Editing a minibinder against a bacterial rubrerythrin diiron-binding domain-containing protein

The target, a bacterial rubrerythrin diiron-binding domain-containing protein or possibly one domain of it: MQLNTSASVISFAKQLEADSASFYDKMAERYPKAAELFLAISKENSKYTMMIQRAYYGVITDAIEGCFAFSVKTDKYTFEKEPGKELDYTDALKQAIDIEEKLISFYTDAAEQSKAFMADVPRTFLIVAKKRKAREDKLRMLLKET

The starting design, a 70-residue minibinder: QTLAERVKNMSPEEKAQLQKEAAEPMKFIDPNSPKFKRRMQIFIEKADNGKQFDPESERIILSYVLLLQQ

A model of the two together, with the target as the first chain:
């Protein structure tokens, strides 16, 4: 599916954040020793959603003027909302890292497509990408410990 | 039909639904900002001359038209 509008890209970002939060909620259920970490990670996603929403509506007239400026293929960025059944902790962490890579790629691509017309929105996308990279690095440290 | 005529011809139920759907975006928008007003007038003129906007953008523009008529 291809998203061509600012509104649809923002809506998709919010959906990706919700799906990622669901994944980490399920990680917390399945791997209780690390549950505190996964629940904290899940909560972080709502902050990213709020940052994006505030940045978008703060420049709403630019978004309306460029409302068909995007070309985002959703298939590149979708993922399962829960860890694969019967995965051990090591493989579930690899799945979480893959999800973070998809989100980083999405925000990087969306920032590039919006940089000419949406003022603070591309910068906000890149801030969230950077925060997700830091999360990925923490997950990779955990993976080394398994 | 112009956006002004469309909004004027809306039923009270249609106007209430428009206001409800625009409520969240409108929390972040100062409708009295001179820049916002100027940009919205341009969008209204473009829409009246056949420019298509996505549904969310259109709801924001129509909500502004409704505000002007009140």
């Amino acid at each position: 599916m291809q998203l061509n509008t600012s509104a649809s890209v923002i809506s998709f970002a919010k959906q990706l954040e919700a799906d990622s939060a669901s994944f980490y909620d399920k990680m917390a259920e399945r791997y209780p020793k690390a549950a505190e970490l996964f629940l904290a990670i899940s909560k972080e996603n709502s902050k990213y959603t709020m940052m994006i929403q505030r940045a978008y509506y703060g420049v709403i007239t630019d978004a309306i003027e460029g409302c068909f400026a995007f070309s985002v293929k959703t298939d590149k960025y979708t993922f399962e909302k829960e860890p694969g059944k019967e995965l051990d902790y090591t493989d579930a962490l690899k799945q979480a890292i893959d999800i973070e890579e998809k989100l980083i790629s999405f925000y990087t691509d969306a920032a590039e497509q919006s940089k000419a017309f949406m003022a603070d929105v591309p910068r906000t996308f890149l801030i969230v990408a950077k925060k997700r990279k830091a999360r990925e690095d923490k997950l990779r440290m955990l993976l080394k410990e398994t | 039909q112009t956006l002004a005529e469309r909004v004027k011809n809306m039923s009270p139920e249609e106007k209430a639904q428009l206001q409800k759907e625009a409520a969240e975006p409108m929390k972040f928008i100062d409708p009295n900002s001179p820049k916002f007003k100027r940009r919205m007038q341009i969008f209204i003129e473009k829409a009246d001359n056949g420019k298509q906007f996505d549904p969310e953008s259109e709801r924001i523009i129509l909500s502004y038209v409704l505000l002007l008529q009140q």

The site was mostly helical, running from target M50 to F68, with T5, S6 and A7 nearby. It offered nonpolar surface at Y57, I60, I64 and F68, alongside the acidic D62 and E65. The starting binder met it with its second, third and fourth helices and adjoining loops. All structures and binding effects here were computed, and none has been checked by experiment.

Each variant carried one edit to the binder and was compared with the baseline, the best design up to that point.

1. S57L, in the binder's fourth helix, was predicted to weaken binding. The serine had rested against target I64, and with leucine the complex could not be modeled reliably. Leucine suits a nonpolar neighbor in principle, but its bulk may not have fitted this baseline's arrangement.

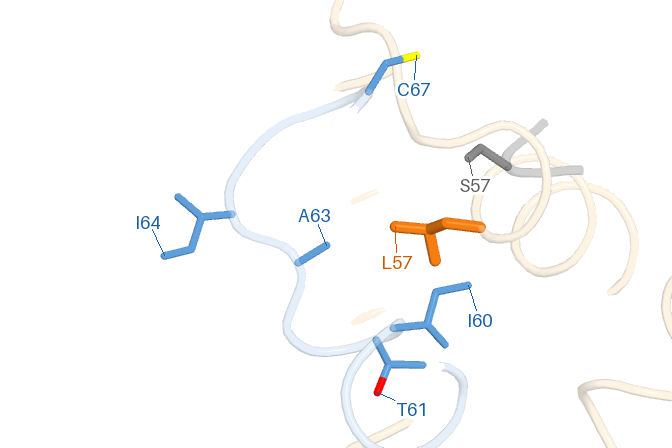
S57L near target I60, T61, A63, I64 and C67, with the old side chain gray, the new one orange and target residues blue. Dashes in these pictures mark polar contacts in a single prediction; the text follows the consensus of the predictions, so the two can differ.

2. S33D, in the loop after the second helix, left predicted binding about the same. Neither residue touched the target consistently, so the added charge had no obvious partner. Binder R39 gained a hydrogen bond to target T61, but the baseline stayed as it was.

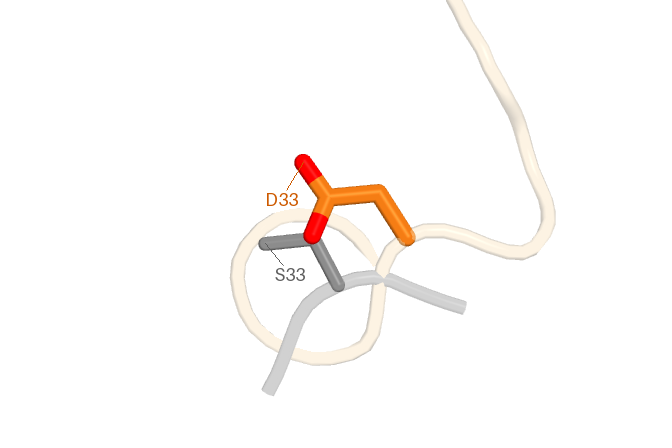
S33D, with no target residue close enough to be drawn.

3. F53L, in the loop before the fourth helix, was predicted to weaken binding greatly. Phenylalanine had lain against target I64, whereas the leucine variant had no dependable placement. Both side chains are hydrophobic, which suggests that the ring's size or flat shape mattered.

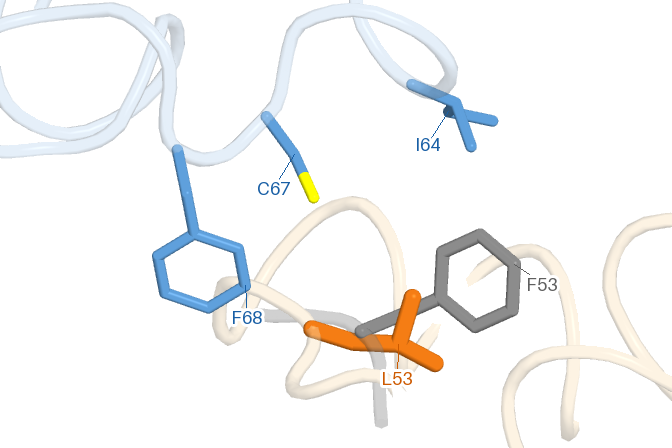
F53L beside target I64, C67 and F68.

4. F28Y, in the second helix, made little difference to predicted binding. Tyrosine kept the contacts with target R54 and Y57, and it added contact with Q53, including a hydrogen bond. Binder R39 also gained a hydrogen bond to target T61. Such bonds replace bonds to water, which may be why they brought no net benefit. The edit was not kept.

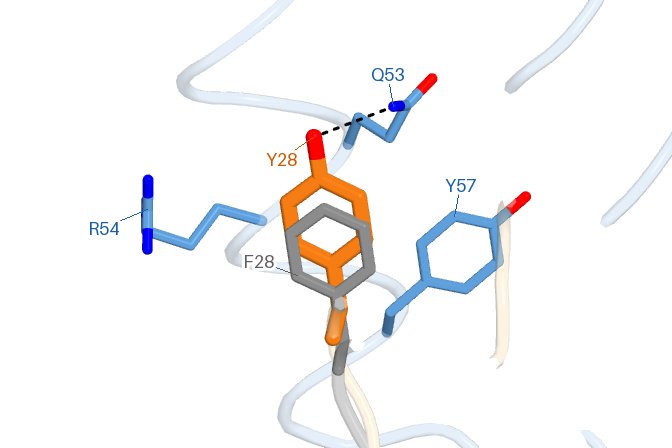
F28Y with target Q53, R54 and Y57.

5. With I29H, just past the second helix, binding was predicted to weaken. Isoleucine had made a nonpolar contact with target I60, and the histidine variant's position was uncertain. A polar ring was probably a poor partner for that hydrocarbon surface.

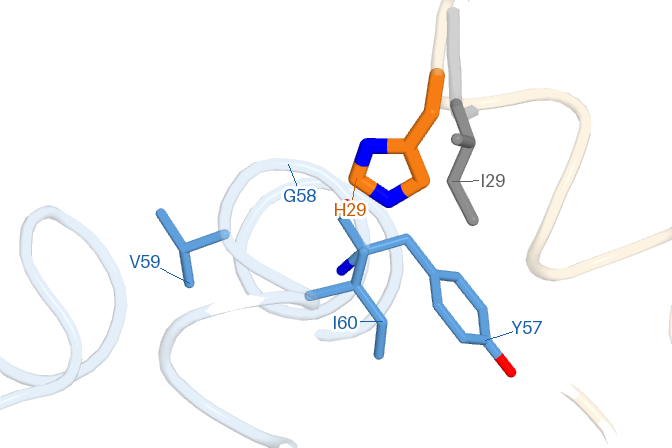
I29H laid onto the earlier design's pose, near target Y57, G58, V59 and I60.

6. P25R, in the second helix, was predicted to strengthen binding. Arginine lay against target Y57, as proline had. Elsewhere, binder I29 gained contact with that tyrosine and binder K46 formed a salt bridge with target E65, while binder E24 lost its hydrogen bond to target Q53. Arginine's long chain and flat, charged tip suit an aromatic neighbor, and removing proline may also have eased the helix. This variant became the baseline.

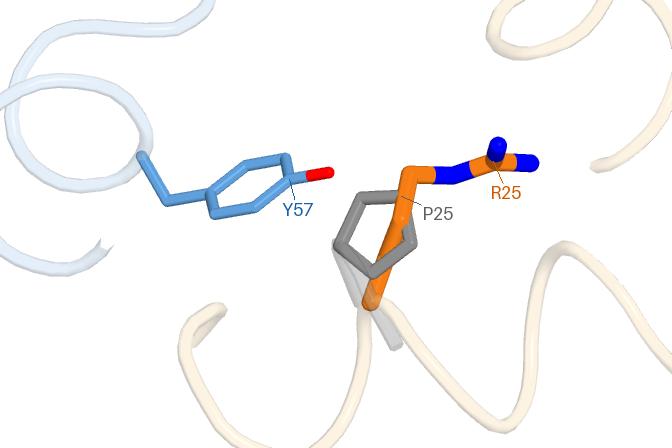
P25R next to target Y57.

7. After F28L, in the second helix, predicted binding was essentially unchanged. Phenylalanine now spanned target M50, Q53, R54 and Y57, while leucine reached only Q53 and Y57. The contacts that both shared may have been the important ones. The baseline retained phenylalanine.

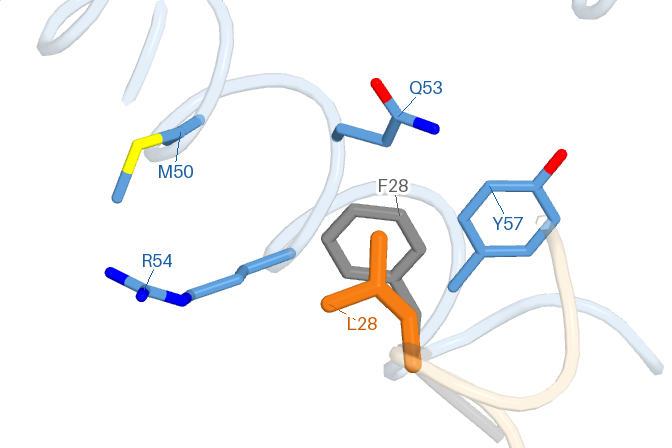
F28L among target M50, Q53, R54 and Y57.

8. K46P, in the third helix, was predicted to weaken binding severely. Lysine had formed the salt bridge with target E65, and the variant could not be placed with any certainty. Losing the lysine may have been costly in itself, and proline, which lacks a backbone amide hydrogen, may also have distorted the helix.

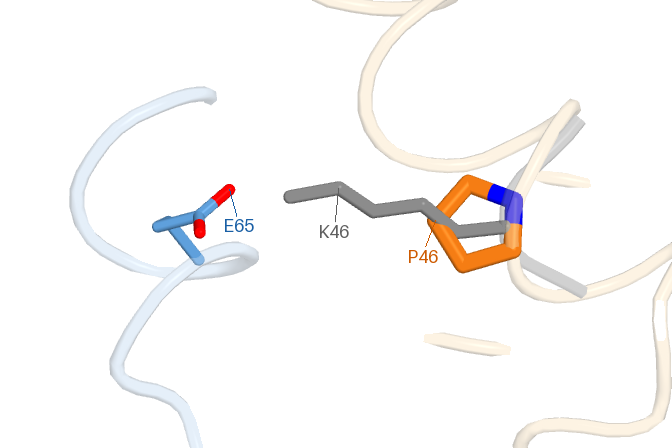
K46P laid onto the earlier design's pose, near target E65.

9. E56R, in the fourth helix, weakened binding in the prediction. Glutamate and arginine both touched target A7, so the contacts did not explain the loss. The reversed charge or the longer side chain could have been responsible.

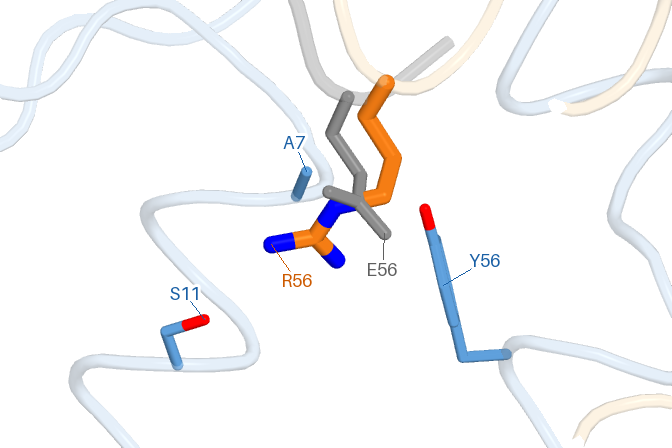
E56R near target A7, S11 and Y56.

10. Weaker binding was predicted for D54N, in the loop leading into the fourth helix. Aspartate had nestled against target T5, C67 and F68, but asparagine only grazed T5. The two are nearly the same size, so the position probably depended on the carboxylate's charge or its ability to accept hydrogen bonds.

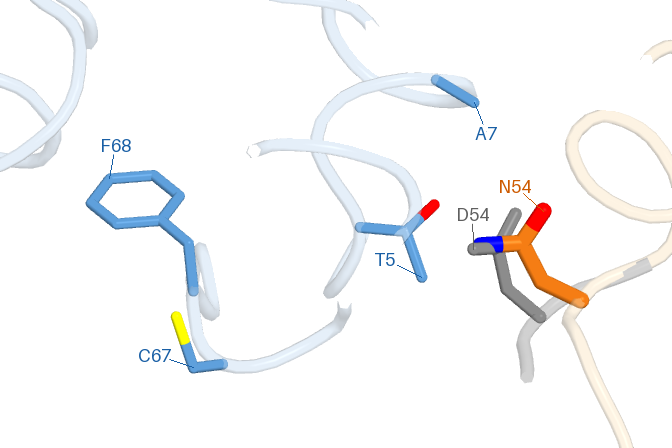
D54N with target T5, A7, C67 and F68.

11. S57L, in the fourth helix and now combined with P25R, was predicted to strengthen binding. The binder shifted, and leucine met target I60 where serine had met I64. Binder D54 gained contact with target A7 and hydrogen bonds to its backbone and to target Y56. In exchange, binder F36 left target I60, binder F43 left target I64, and binder R39 lost its salt bridge with target E65. Only P25R distinguished this design from variant 1, so it may have allowed an arrangement with room for leucine. The edit entered the baseline.

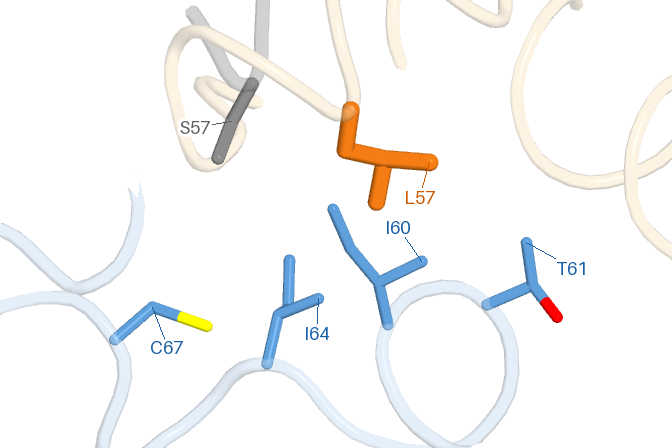
S57L among target I60, T61, I64 and C67.

12. K46M, in the third helix, was predicted to weaken binding sharply. In the shifted baseline, lysine had no lasting contact with the target, and neither did methionine, leaving the result unexplained by contacts. Taken with K46P, it hinted that the positive charge mattered, perhaps at a distance or within the binder.

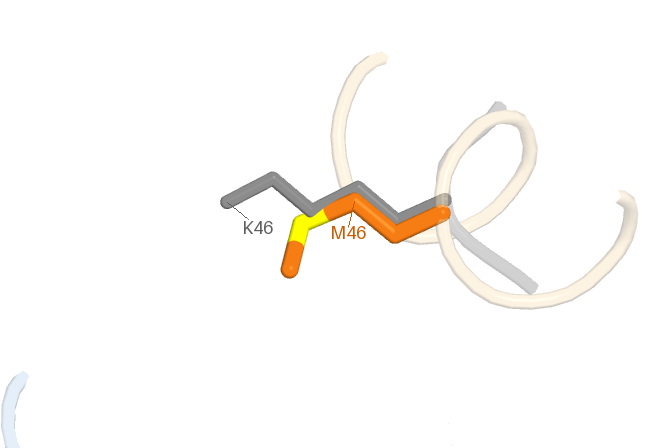
K46M, with no target residue near enough to be shown.

13. For M40N, also in the third helix, the prediction was much weaker binding. Methionine had only brushed target T61, yet with asparagine no reliable complex emerged. A short polar residue may have removed support within the binder, and asparagine is also a poor helix former.

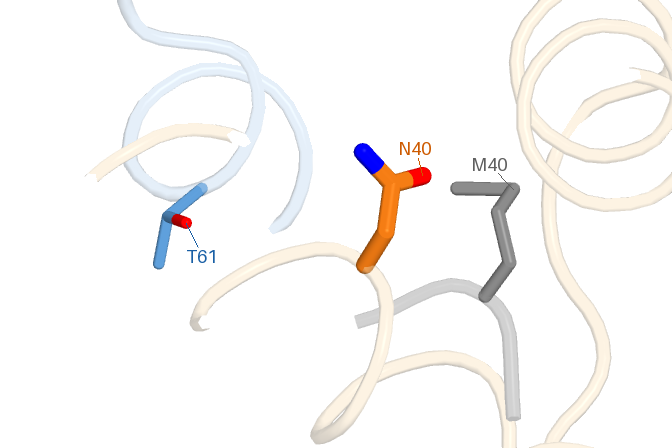
M40N near target T61.

14. F53Y, in the loop before the fourth helix, was predicted to weaken binding. Both rings made only glancing contact with target F68, so the contacts offered no clear cause. Considered with F53L, the result suggested a preference for a ring that was entirely nonpolar.

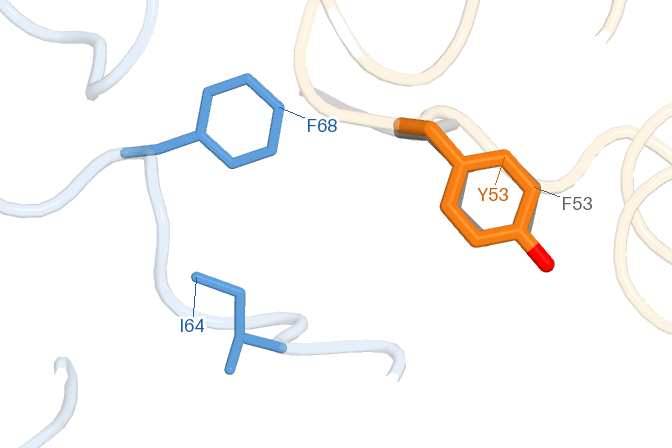
F53Y beside target I64 and F68.

15. P55W, at the start of the fourth helix, brought a large predicted weakening of binding. Proline had touched target T5 and A7, and tryptophan kept only A7. Binder D54 lost its hydrogen bond to target Y56 and gained one to S6, while binder F43 regained target I64. A bulky ring in place of compact, rigid proline may have unsettled the neighboring aspartate.

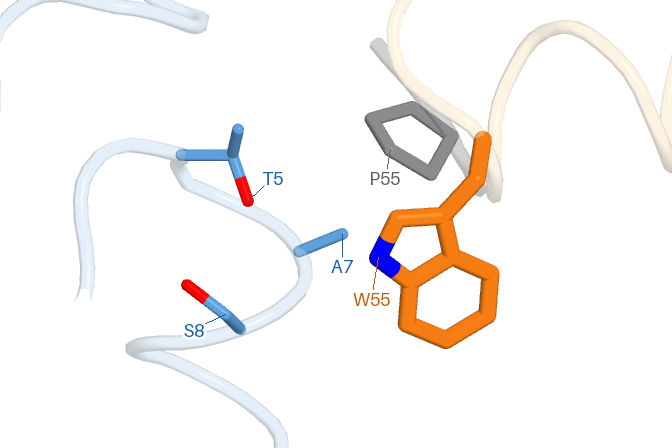
P55W near target T5, A7 and S8.

16. E56D, in the fourth helix, was predicted to weaken binding substantially. Glutamate had by now settled against target Y56, Y57 and I60, with a hydrogen bond to Y57. Aspartate instead touched target A7 and Y56 and hydrogen-bonded to the latter. Binder F36 also lost target T61, and binder D54 lost target A7. Since the charge was preserved, the shorter reach was a likely cause.

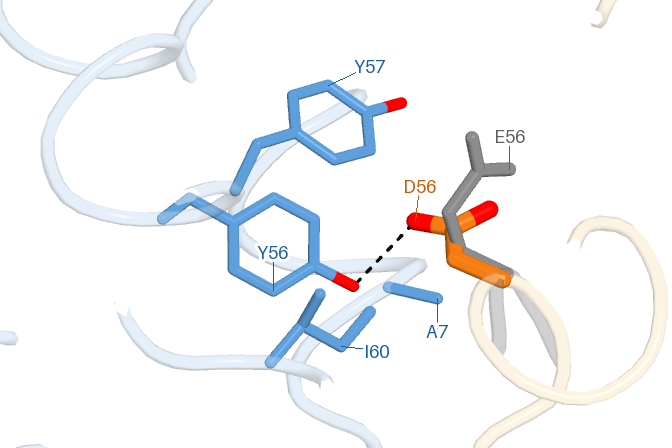
E56D with target A7, Y56, Y57 and I60.

17. Binding was predicted to strengthen with F43L, in the third helix. Leucine kept phenylalanine's contact with target T61. Binder M40 settled against that threonine and binder D54 gained a hydrogen bond to target S6, while binder F36 lost target T61 and binder E56 lost target I60. The smaller side chain may have let the helix sit more comfortably over T61. The edit was carried forward.

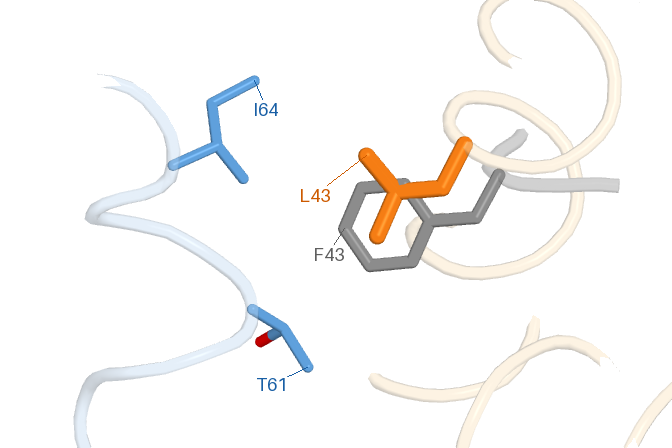
F43L beside target T61 and I64.

18. F28Y, in the second helix of this newer baseline, was predicted to weaken binding. Tyrosine again hydrogen-bonded to target Q53 and touched Q53, R54 and Y57, but it lacked phenylalanine's contact with M50. Leucine had lost M50 without a clear cost in an earlier baseline, so that alone was a doubtful explanation. The hydroxyl may have been harder to accommodate after the shift.

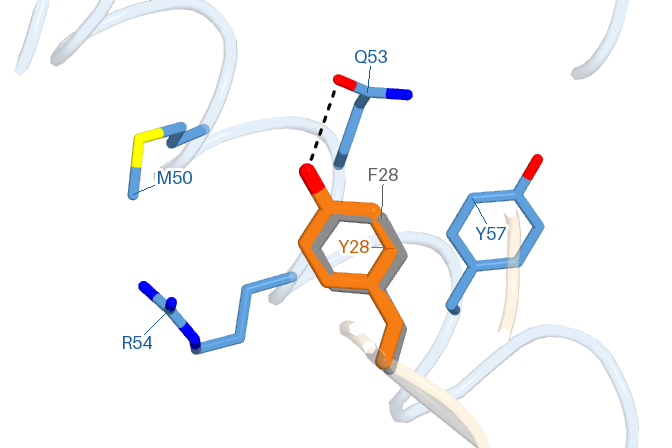
F28Y among target M50, Q53, R54 and Y57.

19. E56L, in the fourth helix, was predicted to weaken binding drastically. Glutamate had lain against target Y56 and Y57 and hydrogen-bonded to Y57, a bond that leucine's side chain cannot make. The variant's placement was unresolved. Together with E56R and E56D, this suggested that both glutamate's acidic tip and its length were needed.

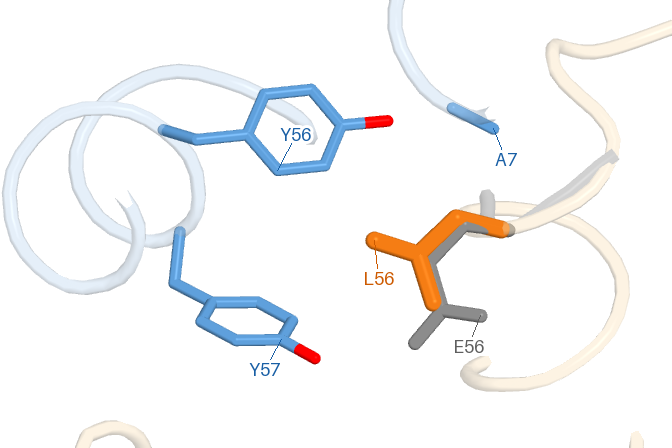
E56L near target A7, Y56 and Y57.

The best design overall was variant 17, carrying P25R, S57L and F43L. It was predicted to bind far more strongly than the starting design, and its interface was modeled with confidence.

Its sequence: QTLAERVKNMSPEEKAQLQKEAAERMKFIDPNSPKFKRRMQILIEKADNGKQFDPELERIILSYVLLLQQ

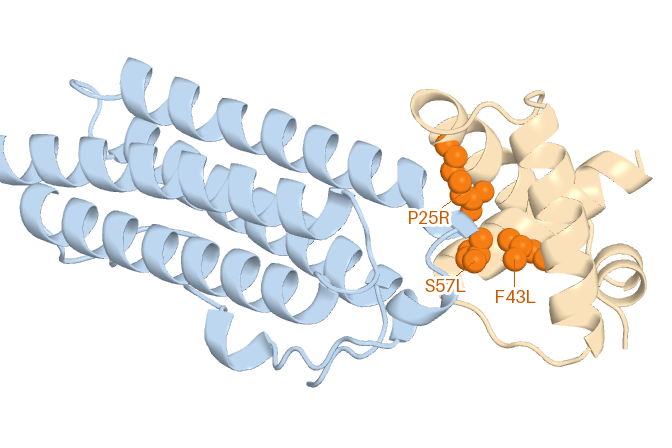
The whole final complex, with the target pale blue, the binder pale orange and the side chains that differ from the start as orange spheres.

The predictions favored a binder that covered target Y57 and T61. Binder R25, F28, I29 and I60 gathered around Y57, with arginine preferred to proline at 25 and nonpolar side chains suiting 28 and 29. Binder M40, L43 and L57 supplied aliphatic surface against T61, although leucine at 57 helped only once R25 was present. Binder R39 hydrogen-bonded to the T61 backbone and paired with target D62, while binder K51 paired with target E65. Neither of these was varied.

The most exacting stretch appeared to be binder 53 to 56. The predictions favored phenylalanine at 53 against target I64, aspartate at 54 for hydrogen bonds to target S6, A7 and Y56, proline at 55 beside target T5 and A7, and glutamate at 56 to reach target Y57.

They argued against polar replacements at binder 29 and 40, added hydroxyls at 28 and 53, leucine at 53, bulk at 55, and changes to the charge at 54 or the charge or length at 56. They also favored keeping binder K46, even without a steady contact to the target.